Minibinder mutants against a Bradyrhizobium PadR-domain protein

The target was a transcription regulator PadR N-terminal domain-containing protein from Bradyrhizobium sp. LTSP849.

Target sequence: MISRLEELMLHIVLRGQGEATATDVQGQLSDAEGRERSFGAVFTTLDRMSAKKLVMWRKGTAQSRPGGRAPRLYEITGAGRAALDEAFRARQFASGFDAAPGLRGAKP

Starting binder, 80 residues: SAAERLRRRFNASVDELGRHFVAMVKSPRKARKIRRAARRYKRRMAKKDPTISSVKAGLEDLGFELAEIKDAPEGEDDDE

Co-folded model of the target and the binder:
């Protein structure tokens, strides 16, 4: 079971369609929470999620500044999608929201 | 001043990144590399007028560098 923070960050990475940088995640997470989230906390959480195989990353080739590092572009994994599906079903069950048990949800 | 406040926020974030990655590594050599990188980034930012853009870029670059140090194979420190 993933944490609430991990769940939100997985949604952000998924919406990024394989193009999310750590800065993108930080900005969207801050917007979603209505307060500034520190970059350090966001970056280290992404690194832990990568170690758990919930996300993966590749080096980007888009460089907006001379001499800068190529950004890491984060992408959700199959394990990450499965974790989101599990969290979604748990919330629906706990809330009593009437999505019929056993109904196949929409797949991305 | 605005620049001094921005520099303080940058330095605080650098310290946060450094603490997190030092806690993740078991190698004293990696920990030293992490601390050295954090100090270097602080020194670079101290020499210029920071902007919001340069602070974000600097923190992202540092994060990638620290993650590379953390993820380096354990045998890389065994030079013959």
């Amino acid at each position: 079971m993933i944490s609430r923070l991990e769940e939100l960050m997985l949604h952000i990475v998924l919406r990024g369609q394989g193009e999310a940088t750590a800065t993108d995640v930080q900005g969207q997470l801050s917007d979603a929470e209505g307060r500034e989230r520190s970059f350090g906390a966001v970056f280290t959480t992404l690194d832990r999620m990568s170690a758990k195989k919930l996300v993966m990353w590749r080096k980007g080739t888009a460089q907006s500044r001379p001499g800068g590092r190529a950004p890491r572009l984060y992408e959700i994994t199959g394990a990450g999608r499965a974790a989101l599906d599990e969290a979604f079903r748990a919330r629906q069950f706990a809330s009593g929201f009437d999505a019929a048990p056993g109904l196949r949800g929409a797949k991305p | 001043s605005a620049a001094e406040r921005l520099r303080r926020r940058f330095n605080a974030s650098v310290d946060e990144l450094g603490r997190h990655f030092v806690a993740m590594v078991k190698s004293p050599r990696k920990a030293r590399k992490i601390r050295r990188a954090a100090r270097r980034y602080k020194r670079r930012m101290a020499k210029k007028d920071p902007t919001i853009s340069s602070v974000k870029a600097g923190l992202e670059d540092l994060g990638f560098e620290l993650a590379e140090i953390k993820d380096a194979p354990e045998g890389e420190d065994d030079d013959e």

The target's site had a helical core, including Thr23, Phe39, Gly40, Phe43, Thr44 and Asp47, bordered by strands and loops carrying Ser38, Lys59, Arg65, Arg69 and Arg72. The binder faced it with helices 1 and 3. Every structure and effect on binding below was computed, not measured. Each mutant was compared with its parent, the best design up to that point.

1. It seemed that p.Glu16Leu/p.Glu60Leu/p.Asp71Asn, placed in the starting binder, was very unfavorable to predicted binding. The mutant could not be positioned reliably on the target. Binder Glu16 had hydrogen-bonded to target Ser38, and binder Glu60 to target Thr23, bonds that a leucine side chain cannot make. Their loss plausibly outweighed any relief from removing the charge of binder Asp71 near target Asp47.

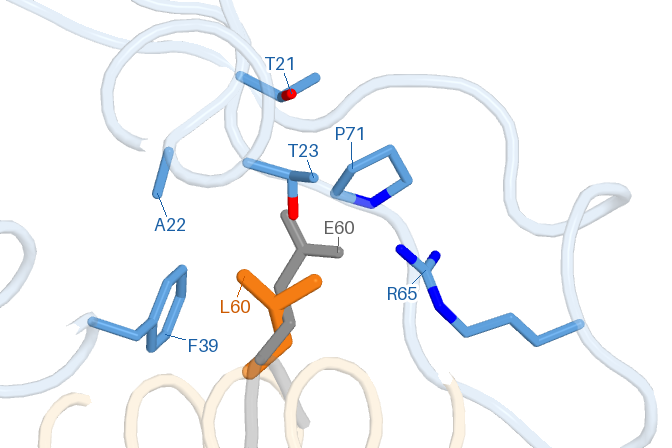
Binder p.Glu60Leu near target Thr23, Phe39 and Arg65, with the old side chain gray, the new one orange and target residues blue. Only one of the repeated predictions is pictured each time, with dashes for its possible hydrogen bonds; the text follows the consensus of the predictions, so the two can differ.

2. With p.Leu17Met/p.Glu65Tyr/p.Asp71Met in place, the binder was predicted to outperform the parent by a wide margin. Binder Met17 kept leucine's contact with target Phe39 and Phe43 but not Gly40, while binder Ser13 and Glu16 gained hydrogen bonds to the backbone of target Gly40 and Ala41, respectively. Binder Tyr65 gave up a salt bridge to target Arg69, and binder Met71 only grazed target Trp57 and Arg72. Better seating of helix 1 and less repulsion from target Asp47 may both have helped, but no change was isolated. This mutant became the parent.

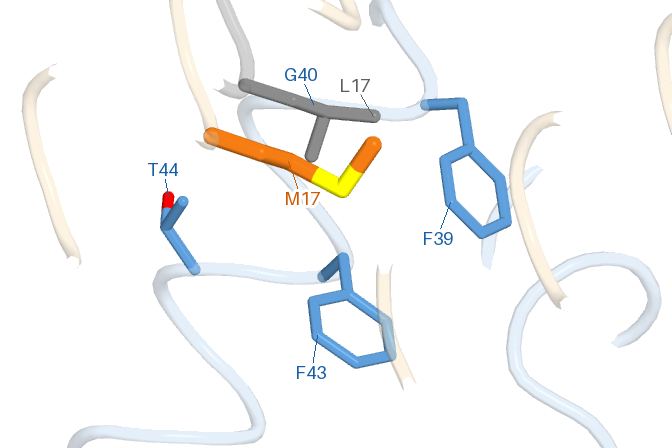
Binder p.Leu17Met with target Phe39, Gly40, Phe43 and Thr44.

3. When p.Glu60Met was introduced, predicted binding was greatly weakened. Binder Glu60 had hydrogen-bonded to the backbone and side chain of target Thr23, rested against target Phe39 and paired with target Arg65. Methionine merely lay against that threonine. Similar length without the carboxylate was apparently not enough.

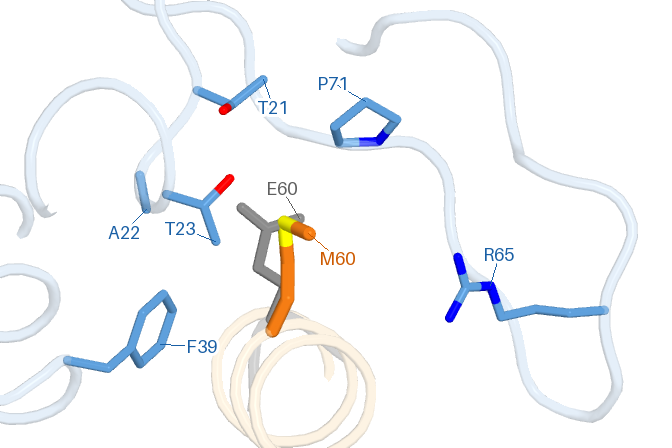
Binder p.Glu60Met with target Thr23, Phe39 and Arg65.

4. The change p.Glu60Asp appeared highly unfavorable to modelled binding. Binder Asp60 kept the salt bridge to target Arg65 but lost contact with target Thr23 and Phe39, and binder His20 left target Arg48. Aspartate is one methylene shorter than glutamate, so the position seemed to need reach as well as charge.

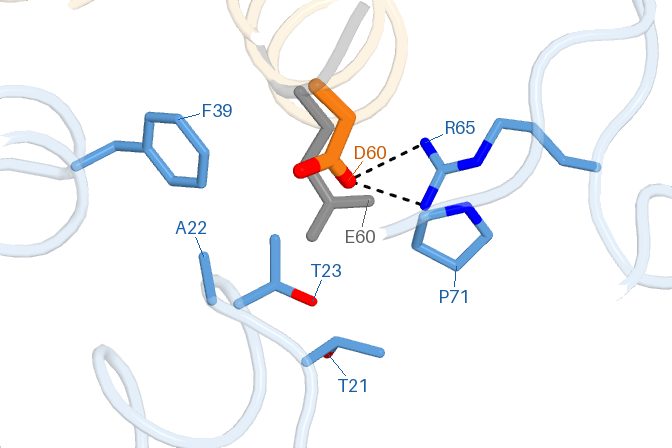
Binder p.Glu60Asp with target Thr23, Phe39 and Arg65.

5. Carrying p.Ser13His/p.Glu16Lys/p.Leu59Met, the binder fell far below the parent in predicted binding. No dependable binding geometry emerged. Binder Ser13 and Glu16 had hydrogen-bonded around target Ser38, Gly40 and Ala41, and binder Leu59 had leaned on target Phe39. A bulky ring and a reversed charge probably suited the start of this target helix poorly, since exposed backbone amides there favor small or acidic acceptors.

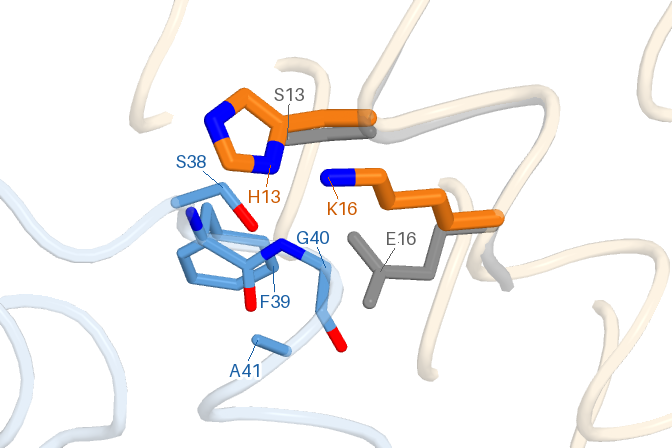
Binder p.Glu16Lys and p.Ser13His, overlaid on the parent's pose, with target Ser38, Phe39, Gly40 and Ala41.

6. When p.Arg9Tyr/p.Lys56Glu/p.Leu59Phe was introduced, computed binding dropped sharply. The mutant's placement was too uncertain to read contacts from. In the parent, binder Arg9 had formed a salt bridge with target Glu36, binder Lys56 had touched target Thr23, and binder Leu59 had met target Phe39. Lost charge pairing or crowding at that phenylalanine could have been responsible.

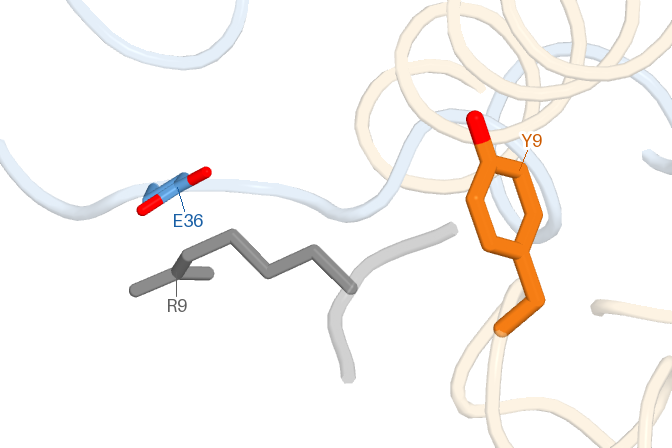
Binder p.Arg9Tyr, overlaid on the parent's pose, with target Glu36.

7. It seemed that p.Arg9Lys/p.His20Glu/p.Phe64Asp was inconsequential for predicted binding. Binder Lys9 preserved the salt bridge to target Glu36. At binder position 20, glutamate traded a hydrogen bond to target Asp47 for a salt bridge to target Arg48. Binder Asp64 replaced the ring's contacts with target Phe43, Arg69, Pro71 and Arg72 by salt bridges to target Arg65 and Arg72. Gains and losses may have cancelled, and the parent was kept.

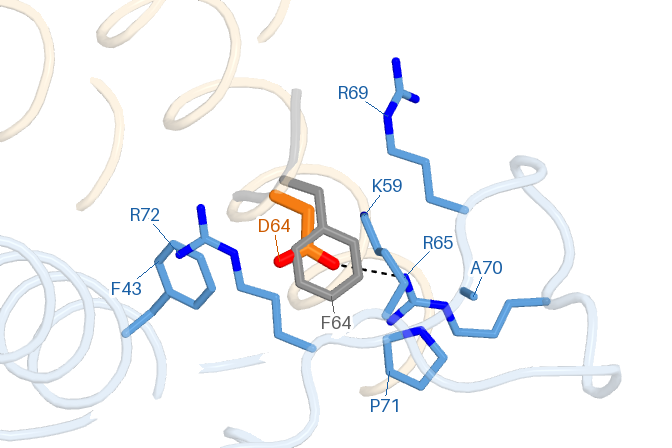
Binder p.Phe64Asp with target Phe43, Arg65, Arg69, Pro71 and Arg72.

8. With p.Glu16Tyr/p.Glu60Leu/p.Lys70Ser in place, the binder was predicted to underperform the parent badly. No trustworthy complex was obtained. The changes removed both hydrogen-bonding glutamates, along with the lysine that had paired with target Asp47. The single changes at binder position 60 suggested that losing that glutamate could alone explain much of the drop.

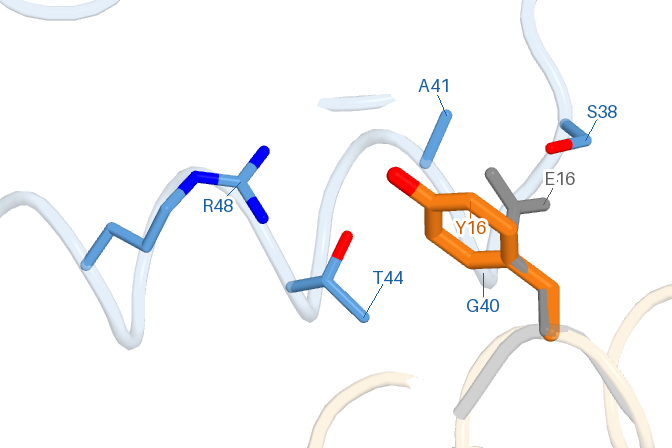
Binder p.Glu16Tyr, overlaid on the parent's pose, with target Ser38, Gly40 and Ala41.

9. When p.Phe64Asp was introduced alone, predicted binding improved. Binder Asp64 gave up the ring's contact with target Phe43, stayed against target Pro71 and formed a salt bridge with target Arg65. Binder Tyr65 now touched target Arg69, and binder Glu68 paired with target Lys59. An acid apparently suited this arginine-rich edge better than an aromatic ring, which implied that one or both of the other changes in mutant 7 had offset the benefit. This mutant became the parent.

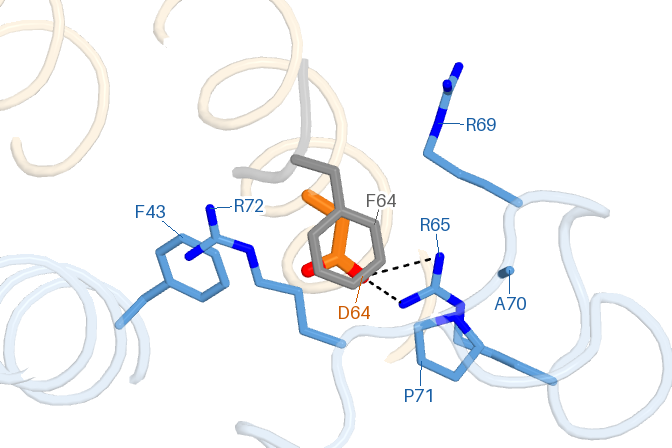
Binder p.Phe64Asp with target Phe43, Arg65, Pro71 and Arg72.

10. The combination p.Asp61Tyr/p.Tyr65Gln/p.Ala67Asp appeared unfavorable to modelled binding. Binder Tyr61 lost the salt bridge to target Arg69, and binder Gln65 lost contact with the same residue. Binder Asp67 paired with target Arg72 but sat near the like-charged target Asp47. Binder Glu60 and Asp64 also let go of target Arg65, so the new pairings, including binder Asp64 with target Lys59, probably did not repay a looser hold on the arginine loop.

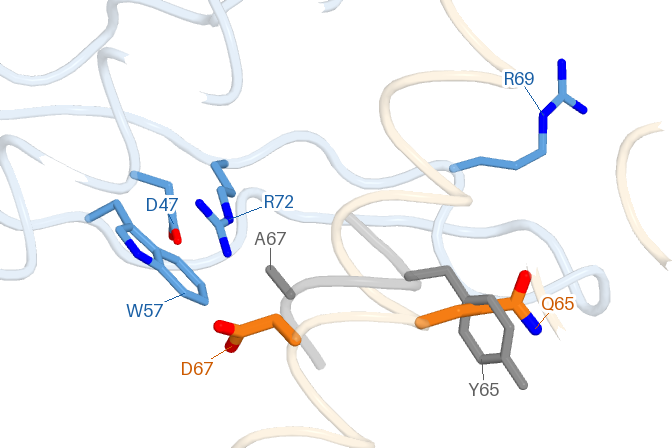
Binder p.Ala67Asp and p.Tyr65Gln with target Asp47, Trp57, Arg69 and Arg72.

11. With p.Ser13Ala/p.Glu60Lys/p.Ala67Trp in place, the binder did far worse than the parent in the prediction. Its position on the target was unresolved. Binder Lys60 would bring a positive charge where glutamate had engaged target Ala22, Thr23 and Arg65, a likely cause. Binder Ala13 also lacked the hydroxyl that had bonded to target Gly40, and binder Trp67 added bulk near target Arg72.

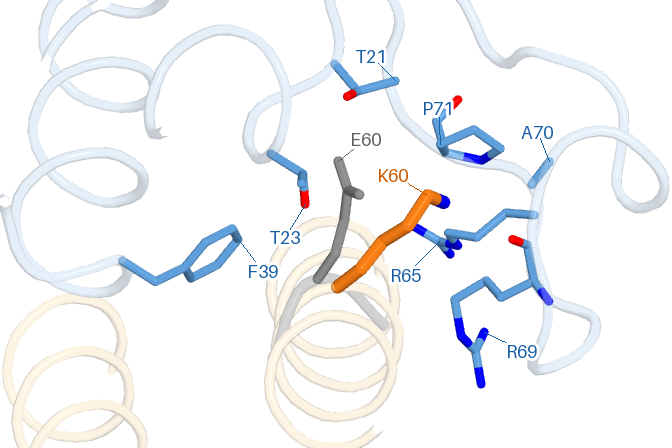
Binder p.Glu60Lys, overlaid on the parent's pose, with target Thr23, Phe39 and Arg65.

12. When p.Glu60Asp was introduced into the parent now carrying Asp64, predicted binding was greatly weakened. As in mutant 4, the salt bridge to target Arg65 survived, but the hydrogen bonds, here to target Ala22 and Thr23, and the contact with target Phe39 did not. The shorter acid again seemed unable to span these partners.

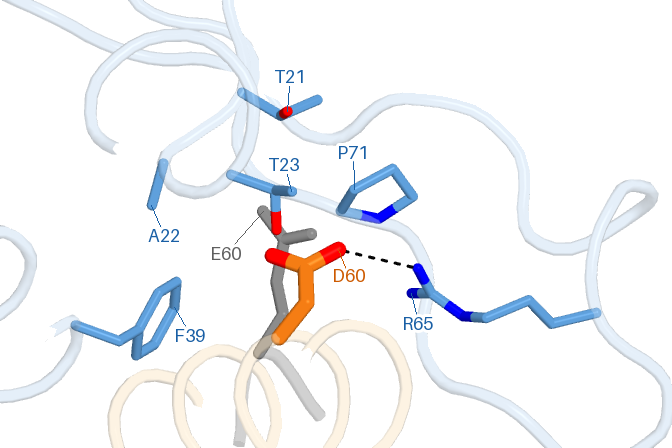
Binder p.Glu60Asp with target Ala22, Thr23, Phe39 and Arg65.

13. It seemed that p.Gly63Arg was very unfavorable to predicted binding. Binder Gly63 had only brushed target Phe43, whereas arginine pressed against it and the like-charged target Arg72. Binder Met17 lost target Phe39, binder Phe21 lost target Phe43, and binder Glu60 lost its bond to target Ala22. Bulk, repulsion or both probably unsettled the core.

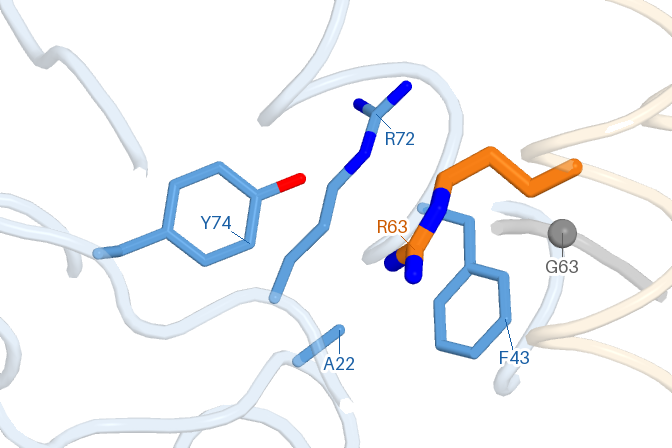
Binder p.Gly63Arg with target Ala22, Phe43, Arg72 and Tyr74.

14. Bearing p.Ala57Glu/p.Glu68Lys/p.Glu80Lys, the binder was expected to underperform the parent. Binder Glu57 gained contact with target Arg65, binder Lys68 lost glutamate's salt bridges to target Lys59 and Arg69, and binder position 80 stayed clear of the target. On binder helix 1, hydrogen bonds to target Gly40, Ala41 and Asp47 disappeared. Those distant losses may have mattered, but the contacts did not show which change caused them.

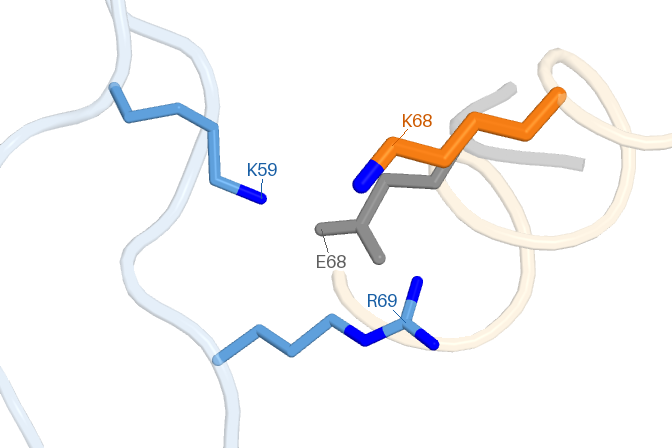
Binder p.Glu68Lys with target Lys59 and Arg69.

15. When p.Glu68Arg was introduced, predicted binding was essentially unchanged. Binder Arg68 lost the salt bridges to target Lys59 and Arg69 and lay near that lysine's like charge. Binder Asp64 switched from target Arg65 to Lys59 and Arg72, perhaps compensating. Charge reversal here was therefore unlikely to explain mutant 14 by itself. The parent was kept.

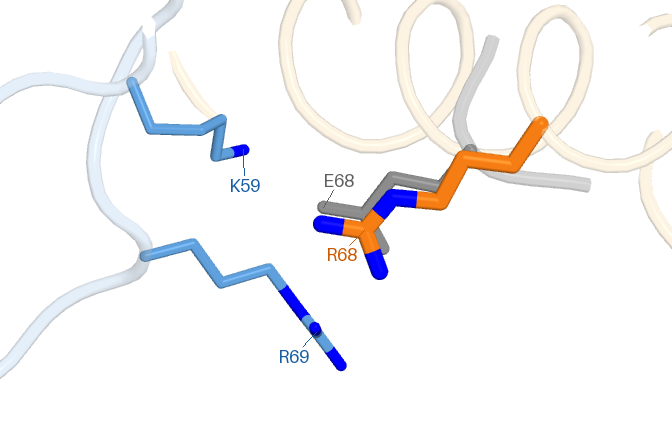
Binder p.Glu68Arg with target Lys59 and Arg69.

16. The change p.Ser13Asp appeared inconsequential for modelled binding. Binder Asp13 kept serine's hydrogen bond to the backbone of target Gly40 and added contact with target Phe39 and Gly40. Either small acceptor seemed able to serve at the start of this target helix, and serine was retained.

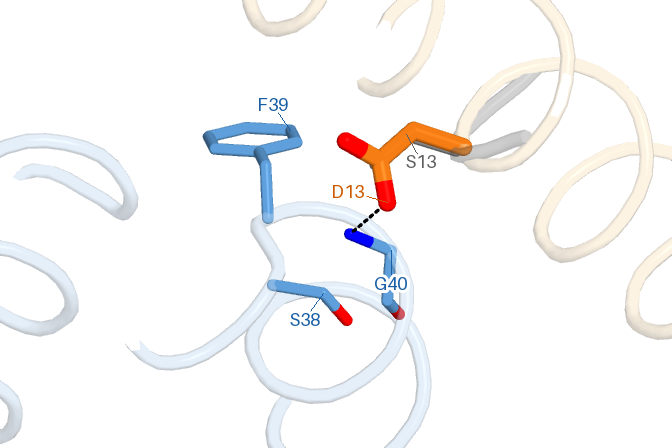
Binder p.Ser13Asp with target Ser38, Phe39 and Gly40.

17. With p.Glu68Met in place, the binder roughly matched the parent in predicted binding. Binder Met68 made no lasting contact, forfeiting the pairings with target Lys59 and Arg69, while binder His20 gained a hydrogen bond to target Arg48. Together with mutant 15, this suggested that those peripheral salt bridges were dispensable. The parent stood.

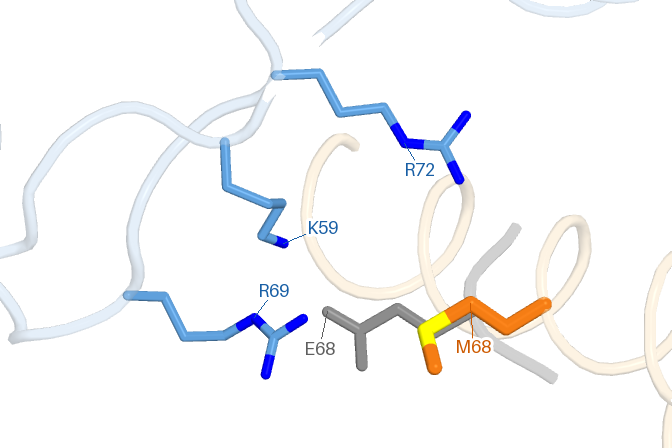
Binder p.Glu68Met with target Lys59, Arg69 and Arg72.

18. When p.Met17Phe/p.Phe21Tyr/p.Glu68Asn was introduced, predicted binding was greatly weakened. Binder Phe17 touched target Phe39, Gly40 and Phe43, binder Tyr21 hydrogen-bonded to target Asp47, and binder Asn68 made no lasting contact. However, binder Ser13 and Glu16 lost their bonds to the backbone of target Gly40 and Ala41. Since position 68 had tolerated other residues, the larger side chains at 17 and 21 were the likelier cause, perhaps by displacing helix 1.

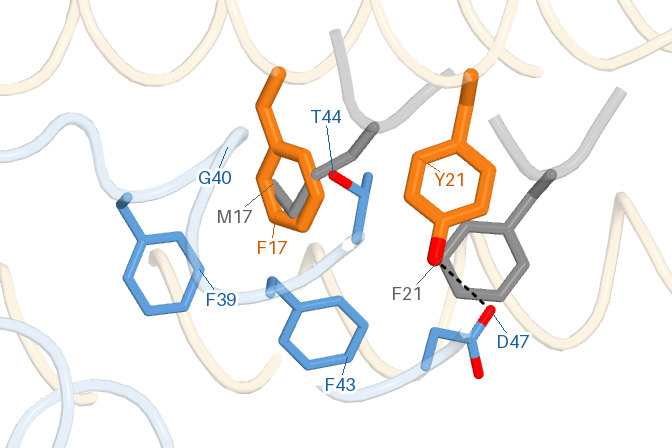
Binder p.Met17Phe and p.Phe21Tyr with target Phe39, Gly40, Phe43, Thr44 and Asp47.

The best design overall was mutant 9, carrying p.Leu17Met/p.Phe64Asp/p.Glu65Tyr/p.Asp71Met relative to the start. It was predicted to bind far better than the starting binder, through a confidently modelled interface.

Final sequence: SAAERLRRRFNASVDEMGRHFVAMVKSPRKARKIRRAARRYKRRMAKKDPTISSVKAGLEDLGDYLAEIKMAPEGEDDDE

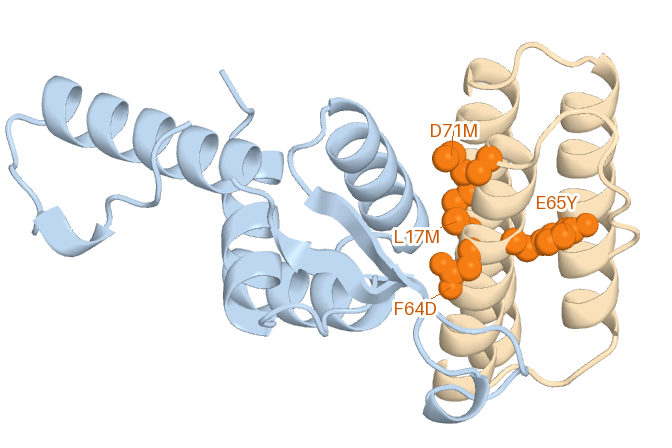
The final complex, with the target pale blue, the binder pale orange and side chains that differ from the start shown as orange spheres.

On binder helix 3, the predictions most clearly favored glutamate at position 60, where it reached target Ala22, Thr23 and Arg65 together. Both aspartate and methionine were heavily penalized there. They also favored aspartate over phenylalanine at binder position 64, facing target Arg65, and glycine over arginine at binder position 63, beside target Phe43. Binder position 68 tolerated acidic, basic and nonpolar side chains.

On binder helix 1, the predictions favored serine or aspartate at position 13 and glutamate at 16, hydrogen-bonding to the target's Ser38 to Ala41 segment. Binder Met17, Phe21 and Leu59 supplied nonpolar cover for target Phe39 and Phe43. Around them, binder Arg9 paired with target Glu36, binder Asp61 with target Arg69, and binder His20 and Lys70 engaged target Asp47. Apart from position 13, support for these residues came only from contacts and combined changes. With the same caution, the predictions argued against extra bulk at binder positions 17 and 21, and against acids at 67 or 71, close to target Asp47.